Substitutions in a minibinder against a Nitrospinota SH3 domain-containing protein

An arginine, reaching out from a strand beside a small hydrophobic patch, marked the binding site on the target, an SH3 domain-containing protein from a Nitrospinota bacterium. Nothing was measured experimentally; all structures and binding effects were computed.

Target sequence: MKKLLVVLSLFVFSAGAWAEEVMVNSKDAKIRSGPGTSYAILWKPNLYTPLEVLAKHQDWYAVRDLEKDVGWVNSGSVSKGRGAIVSEKVIDVHESGDANSRVVYQAPKNYTFKITEDKEGWAKVVDADGESGWIQKKGVWTGVGAVEEKKQAKGAKKEKKDGKKPKKSAKEQKHGEQKKSE

Starting binder: QELTPGQAAIQQMKEARRKRDAELLAGASDEQLAEYRKQFNEMANSGDIIVKSPEDFEELFLAYVIAQVE

The two are predicted to dock like this:
């Protein structure tokens, strides 16, 4: 006897009006193992971290980060925004959207930004310290590409390193919050 | 690609999480899993959980199970 399997699941996928990707917009955001404050904290993402949205349950989003790790974040801790996270070893932050313009500082891997203006191949950004600049988008991940960029495999999440001058790599987004079970 | 010390620590922590999750799933009985799948399917069918793409459904179901058995 054959049974109709989970064919039903097909009918519940709806492209709701929620964001396809979100940006962490709280310095106290927590990614949890489930959709609720009673679930364990898995890690604490840095401000402006981009996240791909996979599902919604009440005030919670299931999200996936650059390394493909999944968890739940309260919708009040994220916004429809355009976060960027450095996926290369280091990138230059320029004073204008022009490769010939002066490099103001360098941002290491895992450094995060909020994108404030888009321009072909370039983005104007601000970091968590309020420093503005322009970056080339090819060195960052922005939470898009749920479909294809599986090959952006994780190898990209590296620690930023030197290259920061005035700002010194204050943001070593070492994912220090990665296991925050509490 | 080479991992810096901080990236190596993150990778180790993520690996430990994946191992813990696998152990939690293995400890769930077939009866528990069947009940959780029914619950998750009902939540998705009723719109209580809105899954963006069908290709993520199974991964989200397994995450649901892990969260239930803790």
């Amino acid at each position: 006897m054959k049974k109709l399997l989970v064919v039903l699941s097909l009918f519940v996928f709806s492209a709701g009006a929620w964001a396809e990707e979100v940006m962490v917009n709280s310095k106290d955001a927590k990614i949890r193992s489930g959709p609720g404050t009673s679930y364990a904290i898995l890690w604490k993402p840095n401000l402006y971290t981009p996240l791909e949205v996979l599902a919604k349950h009440q005030d919670w989003y299931a999200v996936r980060d650059l390394e493909k790790d999944v968890g739940w974040v309260n919708s009040g801790s994220v916004s429809k925004g355009r976060g960027a996270i450095v996926s290369e070893k280091v990138i230059d932050v320029h004073e204008s959207g022009d490769a010939n313009s002066r490099v103001v500082y360098q941002a290491p891997k895992n450094y995060t930004f909020k994108i404030t203006e888009d321009k072909e191949g370039w983005a104007k950004v601000v970091d968590a310290d309020g420093e503005s600049g322009w970056i080339q988008k090819k060195g960052v991940w922005t939470g898009v590409g749920a479909v294809e960029e599986k090959k952006q495999a994780k190898g990209a999440k590296k620690e930023k390193k030197d290259g920061k001058k005035p700002k010194k790599s204050a943001k070593e987004q070492k994912h220090g919050e990665q296991k925050k079970s509490e | 690609q080479e991992l810096t010390p901080g990236q190596a620590a993150i990778q180790q922590m993520k690996e430990a999480r994946r191992k813990r999750d696998a152990e939690l799933l293995a400890g769930a009985s077939d009866e528990q899993l069947a009940e959780y799948r029914k619950q998750f399917n009902e939540m998705a069918n009723s719109g209580d959980i809105i899954v963006k793409s069908p290709e993520d459904f199974e991964e989200l179901f397994l995450a649901y199970v892990i969260a239930q058995v803790e």

That arginine, target Arg64, initially formed salt bridges with binder Asp56 and Glu59 on helix 3. Each trial altered the working design, the best binder up to that point, and only improvements were carried forward.

In trial 1, predicted binding strength for Pro54→Tyr, Glu59→Asp and Ala67→Leu was lower than for the starting binder. Glu59 had paired with target Arg64, and Ala67 had rested against target Tyr39. The variant could not be placed reliably, so the cause remained unclear.

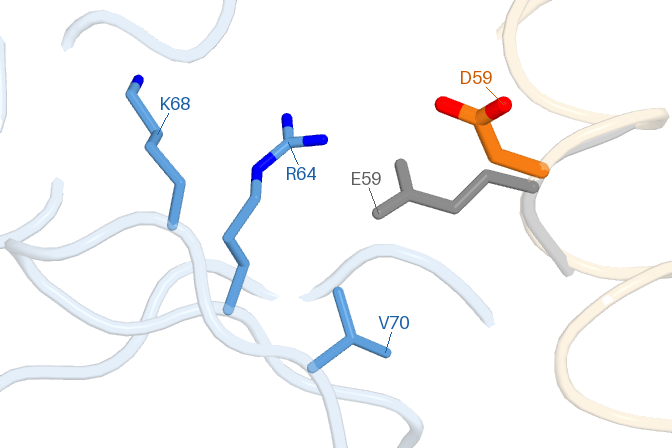
Glu59→Asp on the earlier pose, with the old side chain gray, the new one orange, and target Arg64, Lys68 and Val70 blue. Only one of the repeated predictions is pictured each time, with dashes for its possible hydrogen bonds; the text follows the consensus of the predictions, so the two can differ.

In trial 2, the Arg20→Met and Phe57→Ala form was predicted to grip about as tightly as the working design. Neither position held a lasting target contact before or after. A shifted pose added contacts, including binder Lys14 against target Trp43, without evident benefit.

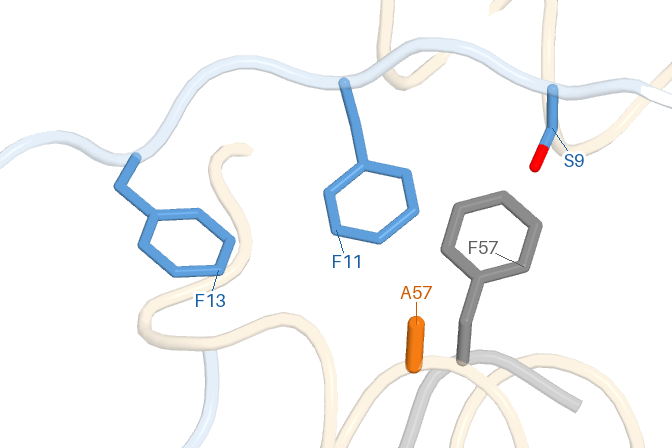
Phe57→Ala, with target Ser9, Phe11 and Phe13.

Trial 3, Ile10→Met with Pro54→Leu, counted as a heavy loser for predicted binding. Ile10 had leaned on target Lys174, Pro54 had no regular partner, and no trustworthy pose remained. Both trials replacing this proline lost ground, so its rigidity may have helped shape the start of helix 3.

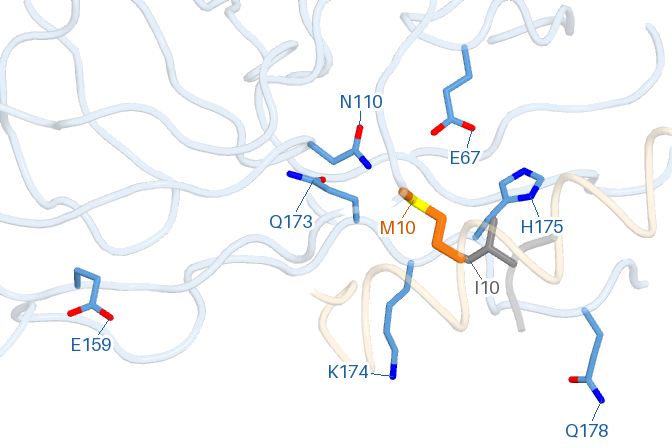
Ile10→Met, with target Glu67, Gln173 and Lys174.

In trial 4, Asp56→Trp with Leu60→Lys was computed to be strongly unfavorable. Asp56 had paired with target Arg64, while Leu60 covered target Leu54 and Ala55. The new pose was uncertain, but removing an acid beside arginine and putting charge on a hydrophobic patch were both plausible costs.

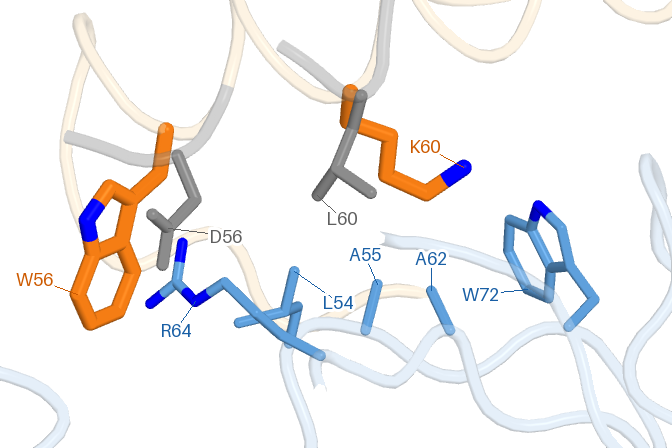
Asp56→Trp and Leu60→Lys on the earlier pose, with target Leu54, Ala55 and Arg64.

In trial 5, modelled binding strength for Asn45→Trp with Phe57→Tyr fell below that of the working design. Neither the old nor the new residues engaged the target consistently. Binder Asp56 moved against target Leu54, which did not explain the decline.

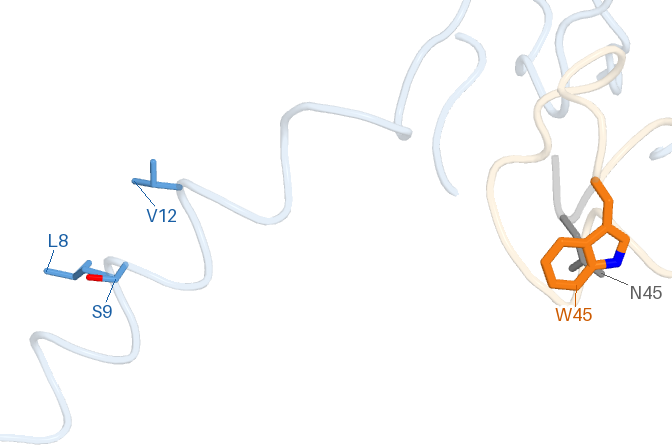
Asn45→Trp, with target Leu8, Ser9 and Val12.

In trial 6, the Ile50→Val and Ser53→Ile form was expected to grip far less tightly. In the binder loop, Ile50 had lain against target Trp18 and shared a backbone hydrogen bond with target Lys56; Ser53 had no stable contact. No dependable pose emerged. Valine may have covered the tryptophan poorly, or the branched isoleucine at 53 may have distorted the loop.

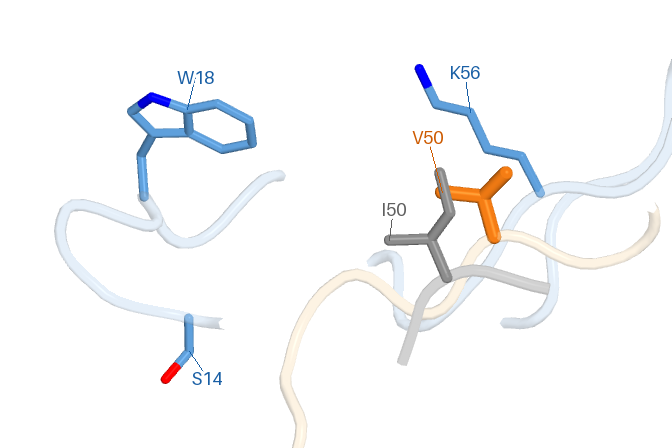
Ile50→Val, with target Ser14, Trp18 and Lys56.

Trial 7, Ile10→Trp with Leu60→Phe, was a loser for predicted binding. Ile10 had met target Lys174, and Leu60 target Leu54 and Ala55. Bulky aromatic rings may have fitted these surfaces badly, although the variant's placement was too uncertain to tell.

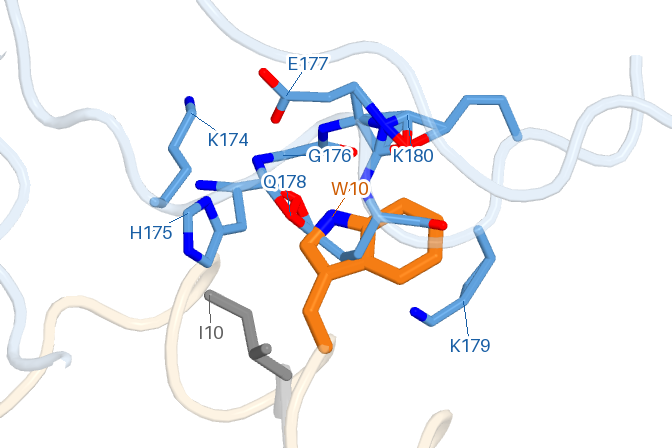
Ile10→Trp on the earlier pose, with target Lys174 through Lys180.

In trial 8, Asp56→Ser, Phe57→Leu and Leu60→Ile were together predicted to be unfavorable. The model settled on no clear pose. Serine lacked the charge that had paired with target Arg64, and isoleucine's different branching may have suited target Leu54 and Ala55 less well.

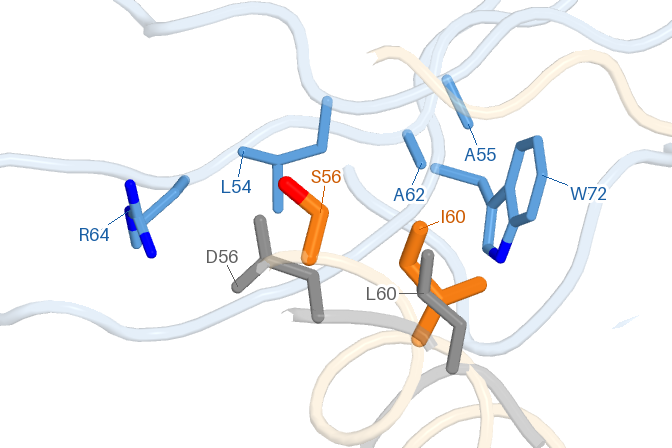
Leu60→Ile and Asp56→Ser, with target Leu54, Ala55 and Arg64.

In trial 9, predicted binding strength for Gln7→Gly with Ala8→Leu exceeded that of the working design, and both were kept. Neither position maintained a target contact before or after, but the pose shifted and binder Lys14 settled against target Trp43. The benefit was probably indirect, perhaps through a change at the start of helix 1.

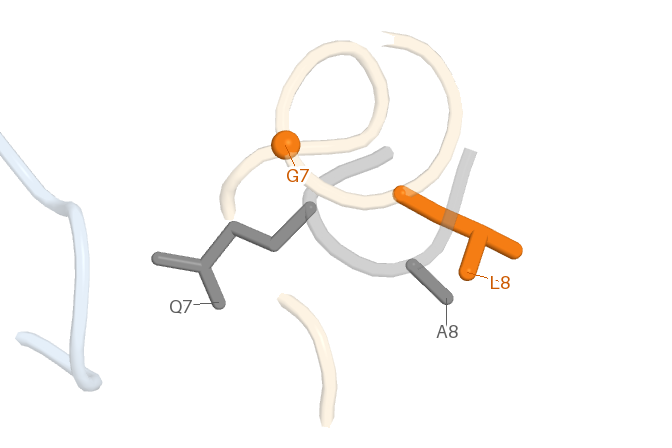
Gln7→Gly and Ala8→Leu, with the old binder laid onto the new pose and no target residue close enough to draw.

In trial 10, the Thr4→Ile and Arg17→Ala form was predicted to grip far more tightly and became the working design. Thr4 had lacked a steady partner, whereas Ile4 nestled against target Pro108, Asn110 and Tyr111, where the proline and tyrosine rings suited a hydrophobic side chain. Ala17 retained the arginine's contact with target Leu42 but lost its hydrogen bond to the target Val70 backbone. As the pose shifted, binder Glu70 gained a hydrogen bond to the target Ala40 backbone. The new packing was a plausible contributor, but neither substitution was tested alone.

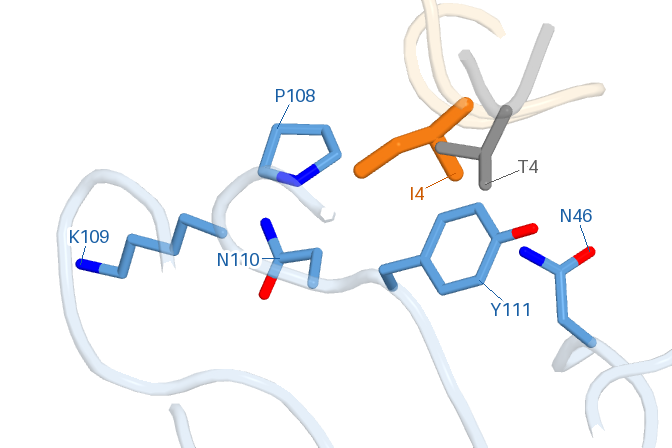
Thr4→Ile, with target Pro108, Asn110 and Tyr111.

Trial 11, Ile50→Leu with Glu70→Arg, came out a heavy loser for modelled binding. Leu50 preserved the backbone bond to target Lys56 but left target Trp18, suggesting that side-chain shape mattered there. Arg70 lost the glutamate's hydrogen bonds to target Ser33 and the Ala40 backbone, probably because a donor had replaced an acceptor.

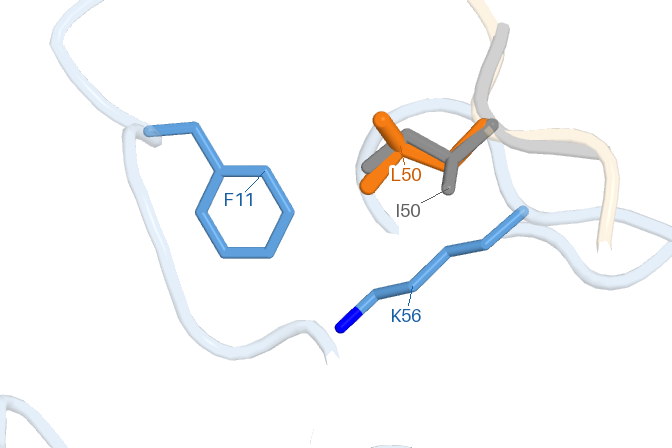
Ile50→Leu, with the old binder laid onto the new pose beside target Phe11 and Lys56.

In trial 12, Glu59→Ile, Ala63→Leu and Ala67→Gly were computed to be favorable, and all were carried forward. Ile59 gave up the salt bridge to target Arg64 but stayed against target Val70. Ala63 had only grazed target Ser33, whereas Leu63 lay across target Ser33, Gly71 and Trp72. Gly67 kept little of the alanine's contact with target Tyr39. Added hydrophobic packing apparently outweighed these losses.

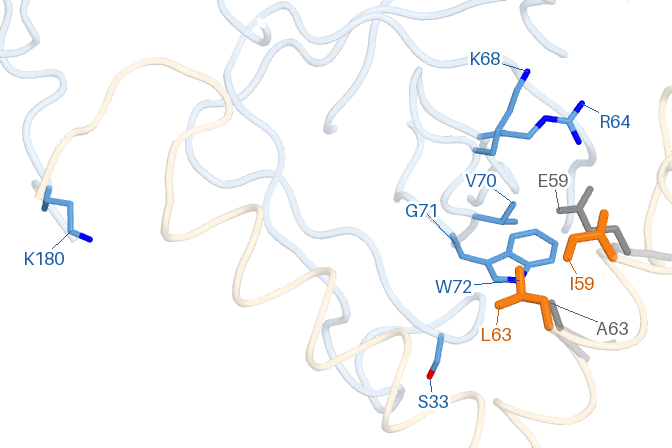
Glu59→Ile and Ala63→Leu, with target Ser33, Arg64, Val70, Gly71 and Trp72.

In trial 13, expected binding strength for Leu3→Ile with Gln68→Tyr was lower than for the working design. Position 3 stayed unengaged, and position 68 traded a glancing contact with target Tyr39 for one with target Lys168. Binder Met13 left target Lys44 while binder Ile10 gained packing there, so the contacts offered no clear explanation.

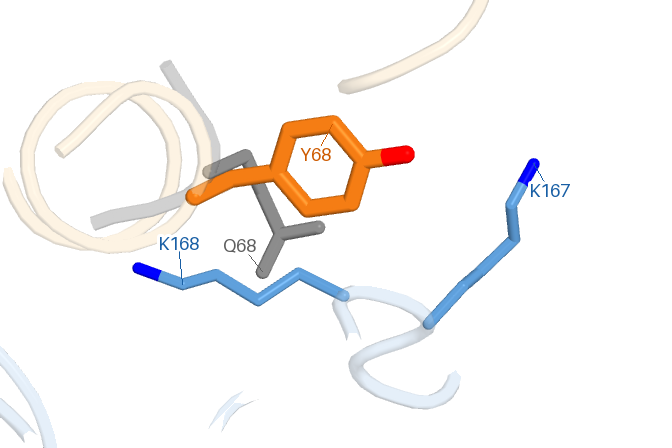
Gln68→Tyr, with the old binder laid onto the new pose beside target Lys167 and Lys168.

In trial 14, the Ile10→Met, Ala17→Asp and Leu63→Gly form was predicted to grip far less tightly. No convincing pose was found. Ile10 had only brushed the target, so likelier causes were the charge placed beside hydrophobic target Leu42 and the loss of the leucine covering target Ser33, Gly71 and Trp72. Glycine may also have loosened the helix.

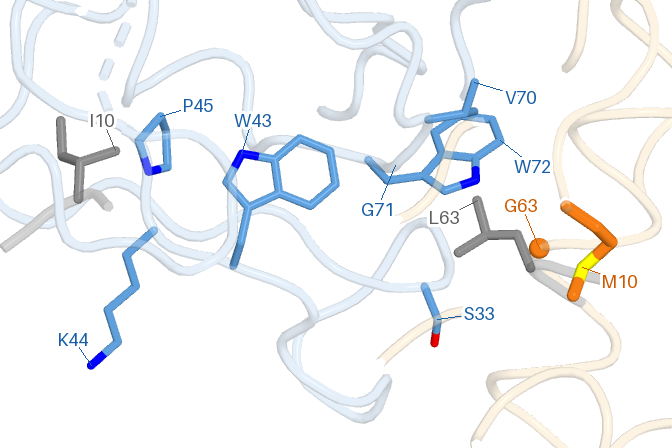
Leu63→Gly and Ile10→Met, with target Ser33, Trp43, Lys44 and Trp72.

Trial 15, Gly6→Glu with Glu70→Gln, was roughly neutral for predicted binding and was not kept. Glu6 newly skimmed target Asn46, and binder Ile4 slipped off target Pro108. Gln70 reproduced the glutamate's contacts with target Ser33, Tyr39 and Ala40, suggesting that accepting hydrogen bonds mattered more there than negative charge.

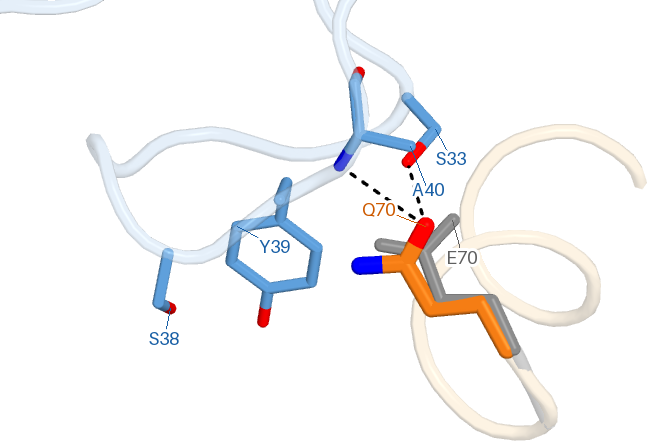
Glu70→Gln, with the old binder laid onto the new pose beside target Ser33, Tyr39 and Ala40.

In trial 16, Arg20→Tyr, Asp48→Val and Glu70→Arg were computed to be strongly unfavorable. Arg20 had made only faint contacts, Asp48 had a backbone hydrogen bond to target His57, and Glu70 had bonded to target Ser33 and Ala40. The variant had no reliable pose. Arginine at 70 was again a suspect, although valine might also have disturbed the loop.

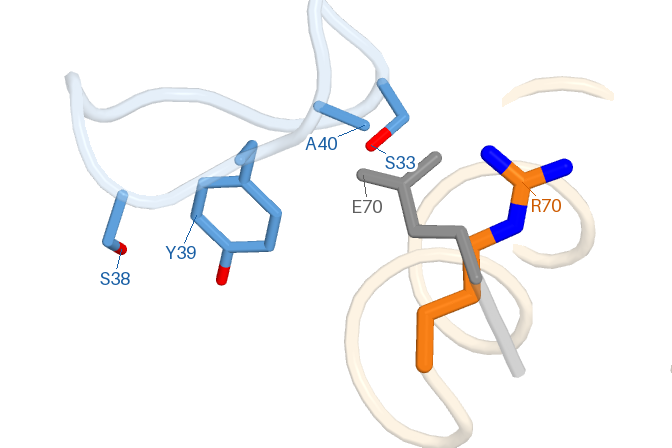
Glu70→Arg, with target Ser33, Tyr39 and Ala40.

The best design came from trial 12 and was predicted to bind far better than the start, with a confidently modelled interface. It carried Thr4→Ile, Gln7→Gly, Ala8→Leu, Arg17→Ala, Glu59→Ile, Ala63→Leu and Ala67→Gly.

Final binder: QELIPGGLAIQQMKEAARKRDAELLAGASDEQLAEYRKQFNEMANSGDIIVKSPEDFEILFLLYVIGQVE

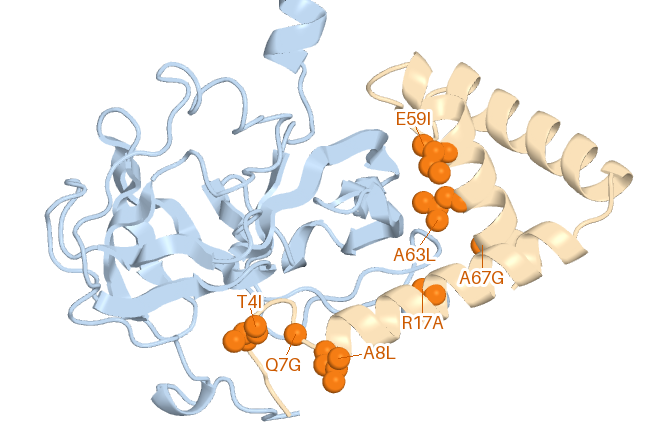
The final complex, with the target pale blue, the binder pale orange and the side chains changed from the start as orange spheres.

Although substitutions were only tested in groups, the predictions favored aliphatic binder side chains on the target's nonpolar surfaces: Ile4 on Pro108 and Tyr111, Ala17 on Leu42, Ile50 on Trp18, Ile59 on Val70, Leu60 on Leu54 and Ala55, and Leu63 on Gly71 and Trp72. Among the polar contacts, the best model used binder Lys14 and Arg18 against target Glu67 and Asp69, binder Asp56 against target Arg64, and backbone bonds from the binder loop to target Leu54 and Lys56. Binder position 70 appeared to need a hydrogen-bond acceptor. The predictions disfavored binders with charge at 60, aspartate at 17, glycine at 63 or arginine at 70, and those that replaced Ile10, Ile50, Pro54, Asp56 or Leu60.